# Fitting a minibinder to a citrate lyase holo-[acyl-carrier protein] synthase

How can a small helical protein cover exposed hydrophobic side chains when charged groups lie among them? This site on citrate lyase holo-[acyl-carrier protein] synthase from Eubacteriales mixes leucines, prolines and a phenylalanine with arginines, a lysine and glutamates. A binder has to displace water from the nonpolar surfaces without leaving buried polar groups unpaired.

Target sequence: MGVSFKGEEQNLQDILASRDQRVQIQQYFLERYKSSLISYKLNIPGPIKYSSLIKHIFDDGLLTAKNKLTEASVEIIDEKVLYKNSGPEYFAAFKGTTSLIKEITTVIEETHPLGRLFDFDILDLEGNQLSRQQIGREPRKCLMCEKNAFECGRSRNHSVDELIDYIEKIALTYFNGKSI

Starting minibinder, 75 residues: QSEAEDLMYYALNSGDENFAEDLKAVLKIFVEEAEAIAKTGGDTEEAELIEEYLQYIKENYPDIYNEFEEEEAAQ

The two are predicted to dock like this:
């Protein structure tokens, strides 16, 4: 079956408007709740940022994160999810140490079979993103190989079409494996 | 795929009518991100990728790059 990322193609204006909206939502949450924030989206290459497959990937990553936060007794103050053609996004204000949440979400990104597609940005009270280096973790790896993601991108090892095909493959394998 | 790669993809695949403005919008983001990384001492590999993209635009689209610099200087 030729399953693809069928969806509405996005252009740069759509992506930039989405970036502006994300910043506005982040600022609203930080001002209103005066707490650290989770800002979650996906690393999906190419012009299609939302489809039924992409929604399933996003929802799986979100459920995984919320289960781990519950296991760590992290309290969610408020949360918001957006399912947009520019990509699904999730925001949550939480009570807890920012470095603990960064650690939890980094482990998910490193260990979940689809984890290299997840992008959990953790913002402190001042709106600054914590980096993996600030908590002593290795940089994000490339989706398809063991190289650092920026090193792999810099050398242009993989085309956008190759990345999209690979994502479809690993996602279908993952979801089929879950249903055994 | 980094955000920088994604933004570059969209800019280079922009339609002819919007190409110059789209490329200048991405230039602004790249300059701002490079400055933020330099200030925080963040991921140097990300900064190197962004600098490569800035140089690529300067070499391949010099008229647009010069317009961007002129517009930023006037602000």
């Amino acid at each position: 079956m030729g399953v693809s990322f069928k969806g509405e193609e996005q252009n740069l204006q759509d992506i930039l408007a989405s970036r502006d909206q994300r910043v506005q939502i982040q600022q609203y949450f930080l001002e209103r709740y005066k707490s650290s924030l989770i800002s979650y989206k996906l690393n999906i290459p190419g012009p299609i940022k939302y489809s039924s497959l992409i929604k399933h990937i996003f929802d799986d990553g979100l459920l995984t994160a919320k289960n781990k936060l519950t296991e760590a007794s992290v309290e969610i103050i408020d949360e918001k999810v957006l399912y947009k053609n520019s990509g699904p996004e999730y925001f949550a204000a939480f009570k807890g140490t920012t470095s603990l949440i960064k650690e939890i979400t980094t482990v998910i990104e490193e260990t979940h079979p689809l984890g290299r597609l997840f992008d959990f940005d953790i913002l402190d009270l001042e709106g600054n993103q914590l980096s993996r280096q600030q908590i002593g973790r290795e940089p994000r790896k490339c989706l398809m190989c063991e190289k650092n993601a920026f090193e792999c991108g810099r050398s242009r090892n993989h085309s956008v079409d190759e990345l999209i095909d690979y994502i479809e493959k690993i996602a279908l394998t993952y979801f089929n494996g879950k249903s055994i | 795929q980094s955000e920088a790669e994604d933004l570059m993809y969209y800019a280079l695949n922009s339609g002819d009518e919007n190409f110059a403005e789209d490329l200048k919008a991405v230039l602004k983001i790249f300059v701002e991100e490079a400055e933020a990384i330099a200030k925080t001492g963040g991921d140097t590999e990300e900064a190197e990728l962004i600098e490569e993209y800035l140089q690529y635009i300067k070499e391949n689209y010099p008229d647009i790059y010069n317009e961007f610099e002129e517009e930023e200087a006037a602000q």

Every structure and outcome here is computed, and none comes from a binding experiment. Each mutant is made from, and compared with, the best design so far, called the reference. Mutations are always in the binder.

## 1. E52M

On binder helix 3, E52 lies against target R154 and forms a salt bridge with it. What happens when uncharged methionine takes its place?

Prediction: Binding stays about the same, and the starting design remains the reference. M52 finds no lasting contact, which suggests that this salt bridge adds little.

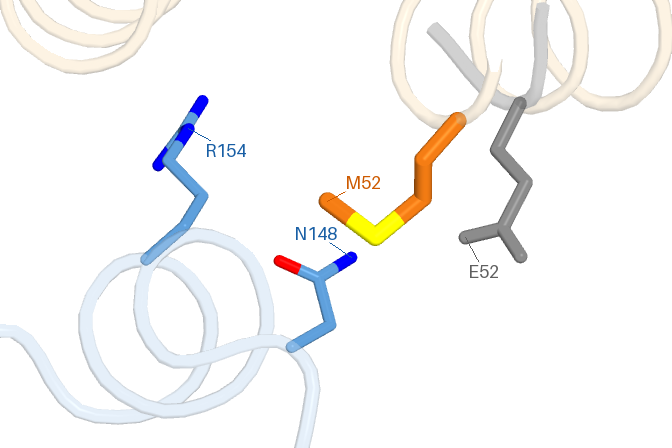
E52M near target N148 and R154, with the old side chain gray, the new one orange and target residues blue. Each close-up shows one of several predicted models, with close polar atoms joined by dashes; some don't hold up in repeat predictions, and the text doesn't count them.

## 2. E45T

E45, also on helix 3, hydrogen-bonds to target N148. How does the shorter, neutral threonine compare?

Prediction: The mutant is expected to bind about as well, and is not kept. T45 also hydrogen-bonds to N148, so the charge appears dispensable.

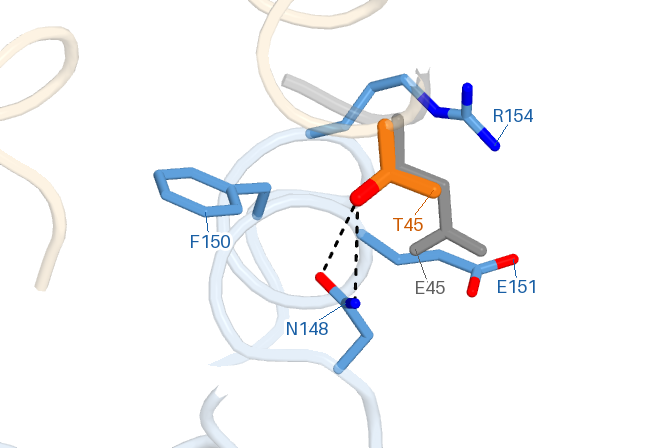
E45T with target N148, F150, E151 and R154.

## 3. E5R/Y9Q/E52V

On helix 1, E5 rests on target G153, and Y9 covers target G46, P47 and V160. E52 pairs with target R154. What follows from changing all three?

Prediction: This mutant is predicted to bind far worse, with no reliable placement on the target. Losing the Y9 ring or reversing the charge at position 5 could be responsible, but the effects cannot be separated.

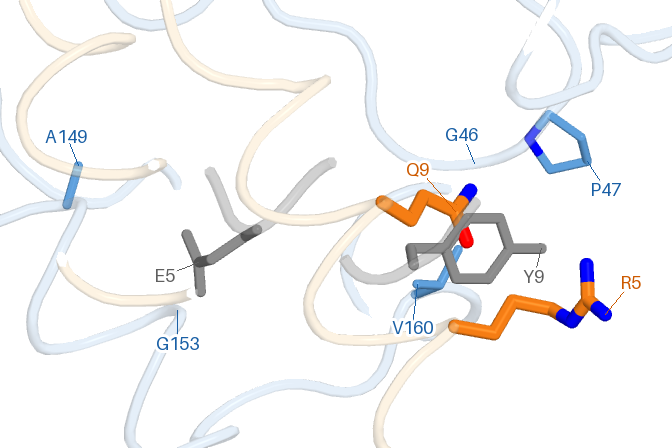
Y9Q and E5R with target G46, P47, G153 and V160.

## 4. E5T/D6S/Y9F/E52D

The same three positions change, this time keeping a ring at 9 and an acid at 52. D6, which forms a salt bridge with target K49, also becomes serine. How does this set fare?

Prediction: Computed binding is far worse, and the binder's position is uncertain. Even the conservative mutations remove a hydroxyl or shorten a side chain, so any of the four may contribute.

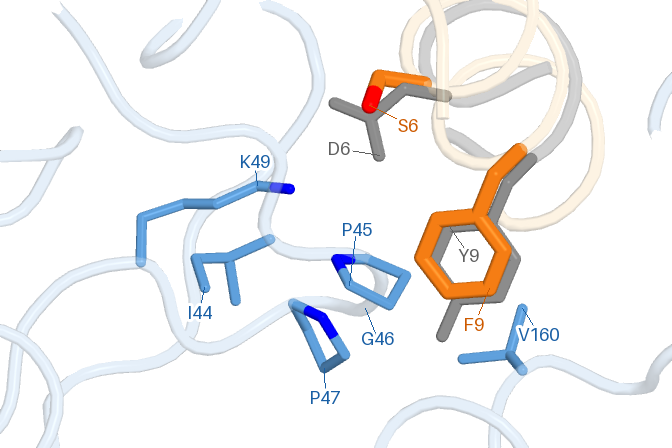
Y9F and D6S with target G46, P47, K49 and V160.

## 5. D6H

Here only D6, the helix 1 partner of target K49, changes. What does histidine do in its place?

Prediction: This mutation alone is predicted to make binding far worse, leaving no dependable pose. A small acid probably suits the space beside K49 better than a bulkier, mostly neutral ring. Losing D6 might also explain mutant 4.

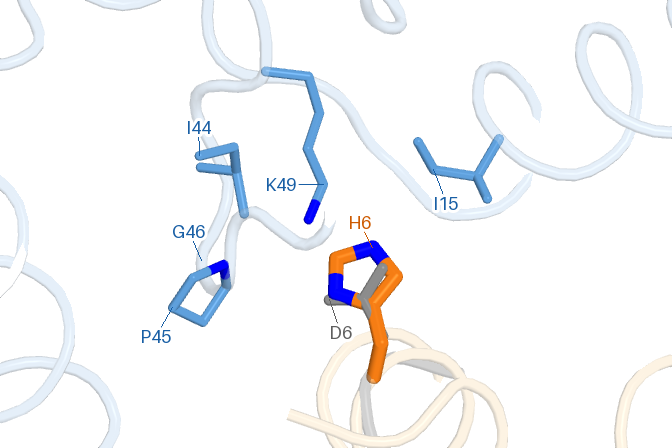
D6H laid onto the earlier design's pose, with target P45, G46 and K49.

## 6. S2V/Y10W/E45D

S2 touches target F150, and E45 bonds to target N148. Y10, on helix 1, sits among target Q10, N11, L12, I15, P47 and K49 and hydrogen-bonds to the backbone of G46. What comes of a larger ring there, alongside the other two mutations?

Prediction: The design is predicted to bind far worse, and its contacts cannot be assigned with confidence. Tryptophan may not fit the tyrosine's space, though it is not tested alone.

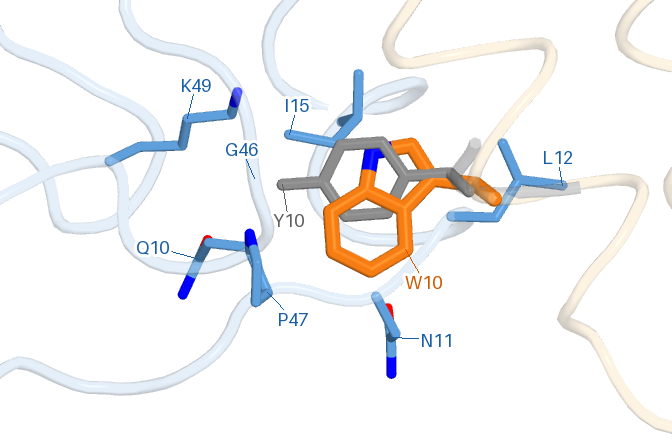
Y10W with target L12, I15, G46, P47 and K49.

## 7. E46W

E46, on helix 3, leans on target F150. How does tryptophan serve beside this aromatic neighbour?

Prediction: Modelled binding is worse. W46 still meets F150, so the contacts do not explain the decline.

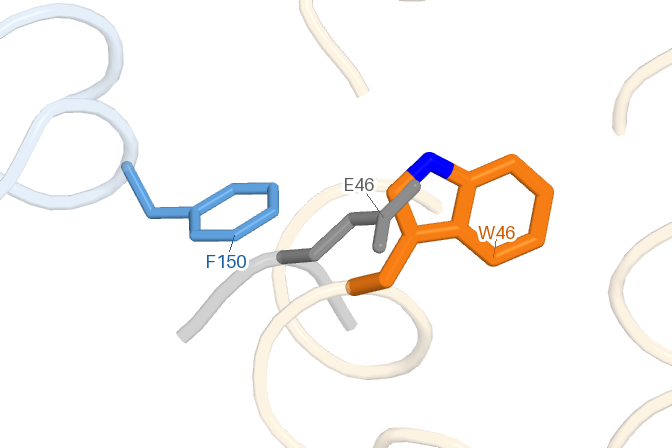
E46W beside target F150.

## 8. D6N/Y9I/D22Q/D43M

D6 pairs with target K49, and Y9 covers target G46, P47 and V160. D22, on helix 2, touches target L12, while loop residue D43 hydrogen-bonds to target Q133. What if all three acids become neutral and the ring becomes isoleucine?

Prediction: The mutant is predicted to bind far worse, and no trustworthy complex emerges. This fits a need for the charge of D6, although the other mutations cloud the inference.

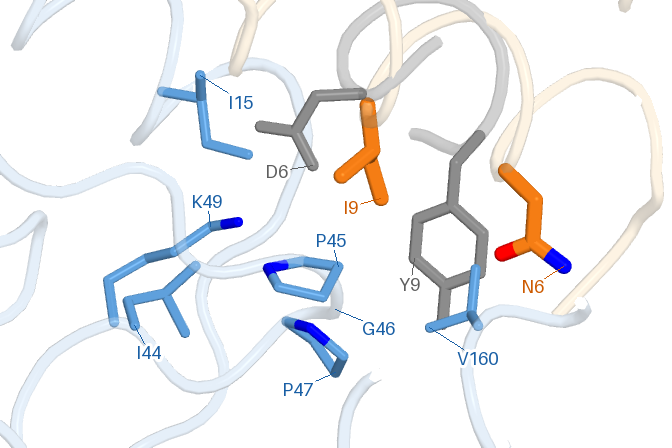
Y9I and D6N with target G46, P47, K49 and V160.

## 9. Q1I/E5T/D6L/E46V

Binder Q1, E5, D6 and E46 contact target P45, G153, K49 and F150, respectively. How does a less polar set perform?

Prediction: Far worse binding is expected, with the pose unresolved. Leucine cannot balance the charge of K49, a plausible cause given mutant 5.

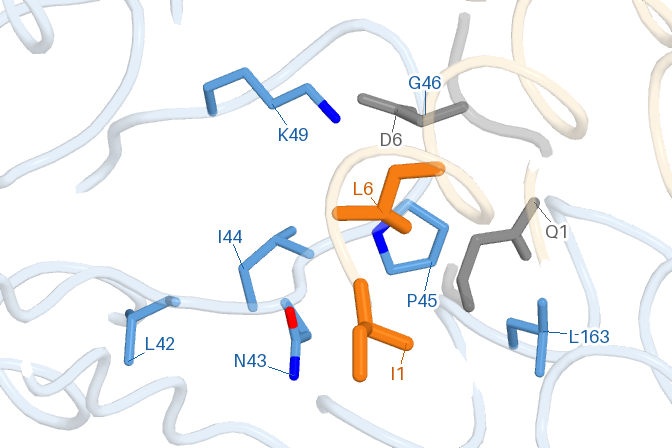
D6L and Q1I with target P45, G46, K49 and L163.

## 10. Q1I/D22S/E45F

Q1 lies against target P45, D22 touches target L12, and E45 bonds to target N148. What is the net effect of two hydrophobic replacements and a serine?

Prediction: Binding is essentially unchanged, so the starting design is still the reference. I1 stays on P45, while S22 only grazes L12. F45 settles against target P139, N148 and F150, and the backbone of binder T44 gains a hydrogen bond to target Q133. Gains and losses may cancel.

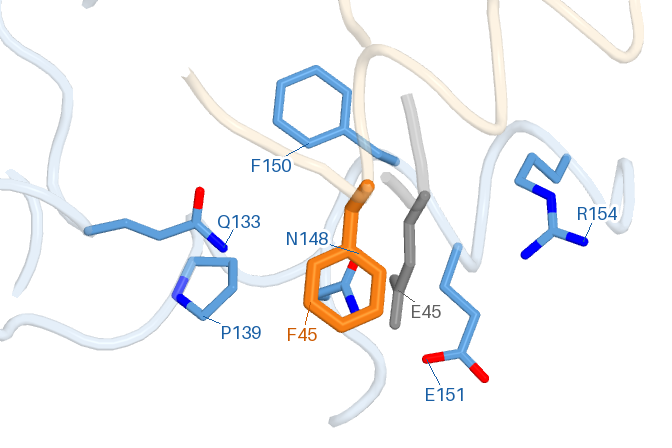
E45F with target Q133, P139, N148 and F150.

## 11. N13R

N13, on helix 1, has no persistent contact with the target. Does a long, positive side chain make a difference here?

Prediction: The mutant is predicted to bind better and becomes the reference. R13 only brushes target E9. Attraction between their opposite charges may help, though so faint a contact is an incomplete explanation.

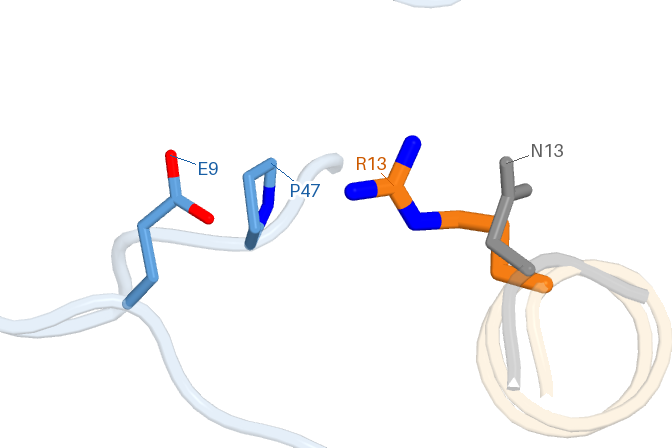
N13R with target E9 and P47.

## 12. D22S/E33P/E45D/E46R

In the new reference, D22 touches target L12 and hydrogen-bonds to target Q13. E33, on helix 2, forms a salt bridge with target R19. E45 and E46 both meet target F150, and E45 also reaches target P139. What happens when all four acids change?

Prediction: Binding is computed to be worse. P33 loses the salt bridge, S22 and D45 keep only marginal contacts, and R46 just reaches target Q129. Proline may also disturb the helix, but no single cause is isolated.

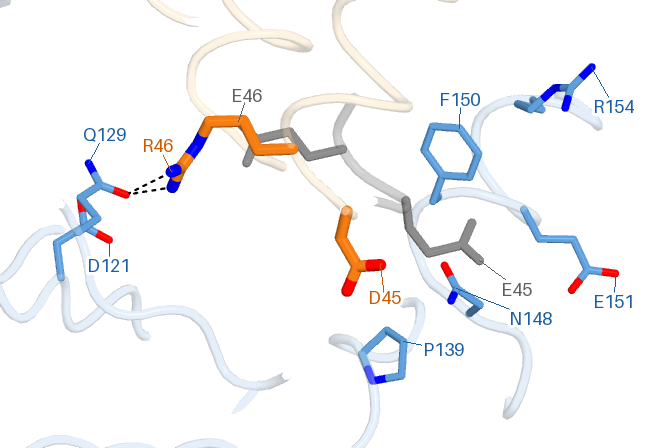
E45D and E46R with target Q129, P139 and F150.

## 13. E5Y/Y10L/E45S

E5 rests on target G153, and E45 on target P139 and F150. Y10 spans a broad patch including target L12, I15 and P47, and bonds to the backbone of G46. What results from adding one ring, removing another and shortening position 45?

Prediction: This combination is predicted to bind better, and all three mutations join N13R in the reference. Y5 lies against target G153, V160 and L163 and hydrogen-bonds to the backbone of H158. L10 keeps L12 and I15, while S45 makes only light contacts.

Elsewhere, binder D6 now bonds to the target G46 backbone, Q1 reaches target L163 and D43 meets target F150, although E3 loses a salt bridge with target R22. The hydrophobic surface covered by Y5 is a likely contributor, but the credit belongs to the set.

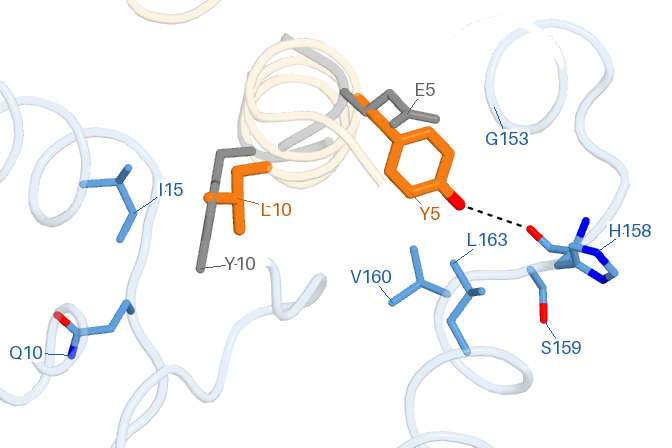
Y10L and E5Y with target I15, G153, H158, V160 and L163.

## 14. D6E/A11R/L49I/E52Y

D6 engages target G46 and K49, and A11 skims target L12. On helix 3, L49 lies against target F150 and R154, and E52 pairs with that arginine. How does a set fare that keeps the charge at position 6 but lengthens its reach?

Prediction: It is predicted to bind far worse, with no credible docked arrangement. Length may matter as well as charge at position 6, though the other mutations could equally disrupt the fit.

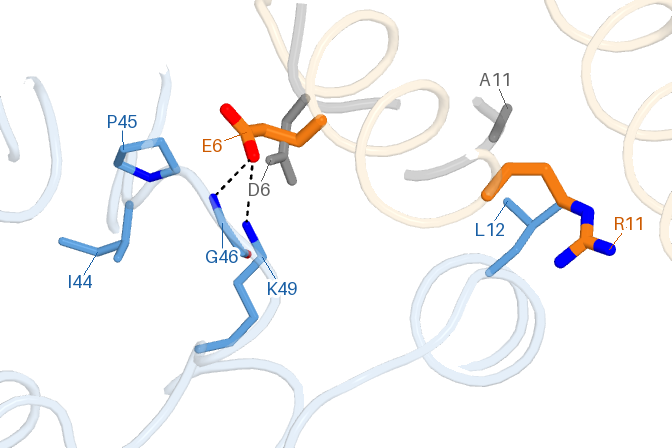
D6E and A11R with target L12, G46 and K49.

## 15. Y5T/A11D/D22I

Y5 contacts target G153, H158, V160 and L163. A11 is close to target L12, and D22 meets target L12 and Q13. What do threonine, aspartate and isoleucine bring?

Prediction: Modelled binding is far worse, and the binder cannot be placed reliably. Removing the ring, putting a charge near L12 and losing the bond to Q13 are all possible costs.

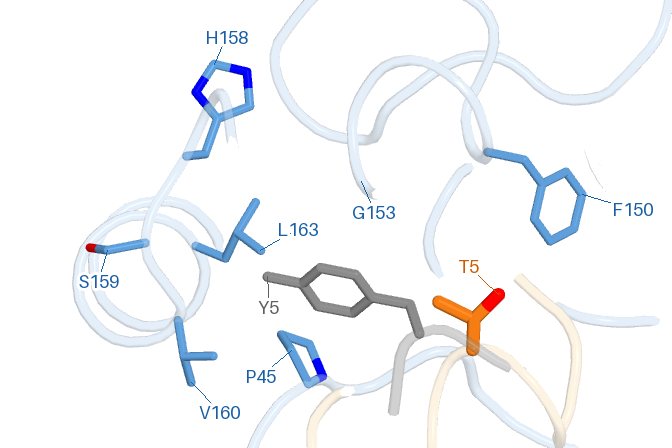
Y5T with target G153, H158, V160 and L163.

## 16. I29V/E52D/Y56Q/E70A

I29, on helix 2, rests against target R19, and E52 pairs with target R154. Y56 on helix 3 and E70 on helix 4 have no regular target partner. What does making all four smaller do?

Prediction: The mutant is predicted to bind better, and all four mutations are carried forward. V29 still meets R19, D52 touches R154 without the salt bridge, and Q56 and A70 stay out of steady contact. Binder D6 gains packing against target P45. These small shifts do not clearly explain the improvement.

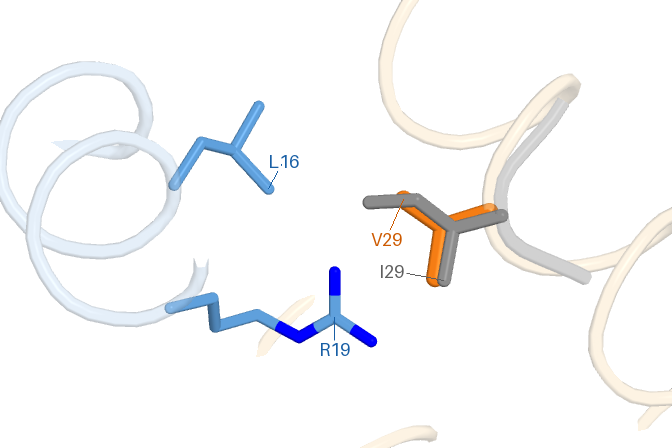
I29V with target L16 and R19.

## 17. K39R

K39, on helix 2, makes no sustained contact with the target. Does exchanging one positive side chain for another matter?

Prediction: Binding comes out about level, so the reference stands. R39 also lacks a partner. Binder E3 gains a salt bridge with target R22, while D43 loses contact with target P139.

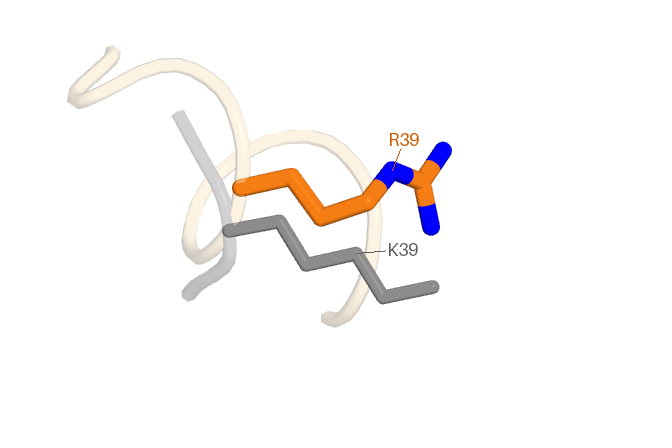
K39R, with no target residue close enough to be drawn.

## 18. D22S

D22 lies against target L12 and hydrogen-bonds to target Q13. What does serine do here on its own?

Prediction: The mutant is predicted to bind worse, so D22 stays. S22 scarcely reaches either residue, although binder E3 gains a salt bridge with target R22. Aspartate's reach probably helps. D22S may pass unnoticed in mutant 10 because other mutations compensate, or because the starting design has no Q13 bond to lose.

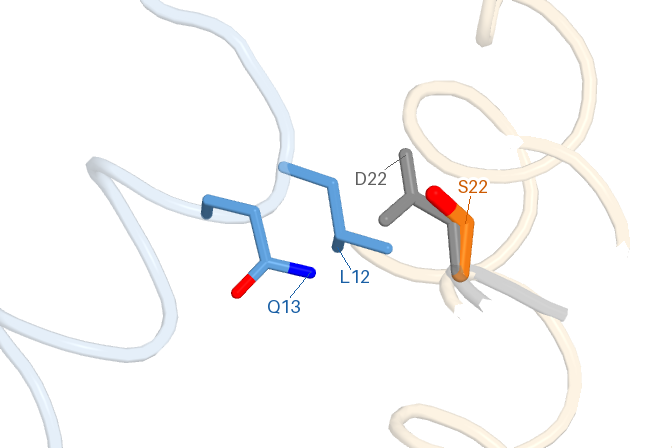
D22S with target L12 and Q13.

## The final design and what this target wants

The best design is mutant 16, which carries E5Y/Y10L/N13R/I29V/E45S/E52D/Y56Q/E70A. It is predicted to bind far better than the start, with a confidently modelled interface.

Final sequence: QSEAYDLMYLALRSGDENFAEDLKAVLKVFVEEAEAIAKTGGDTSEAELIEDYLQQIKENYPDIYNEFEAEEAAQ

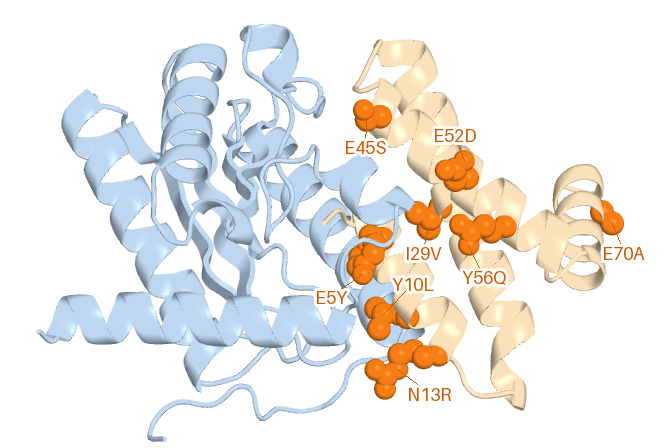
The whole final complex, with the target pale blue, the binder pale orange and side chains that differ from the start as orange spheres.

The predictions favor an interface anchored by binder helix 1. The clearest preference is aspartate at position 6, engaging target K49 and the G46 backbone. Tyrosines at 5 and 9 cover the surface around target V160, and leucine at 10 serves target L12 and I15, although none of these is tested alone. Arginine at 13 helps by itself, and in the final model it forms a salt bridge with target E9 and rests on target P47.

On helix 2, the favored design keeps aspartate at 22 for target L12 and Q13, valines at 26 and 29 for packing, and E33, which joins binder E3 in pairing with target R19. Around helix 3, binder D43, S45, E46 and L49 surround target F150, and E48 pairs with target R154. Positions 45 and 52 accept varied side chains.

The predictions argue against replacing D6, since every mutant that does so fares far worse, and against serine at 22 or tryptophan at 46. Evidence from combined mutations also counsels caution about removing the rings at 5 and 9, enlarging position 10 to tryptophan, or placing proline in helix 2.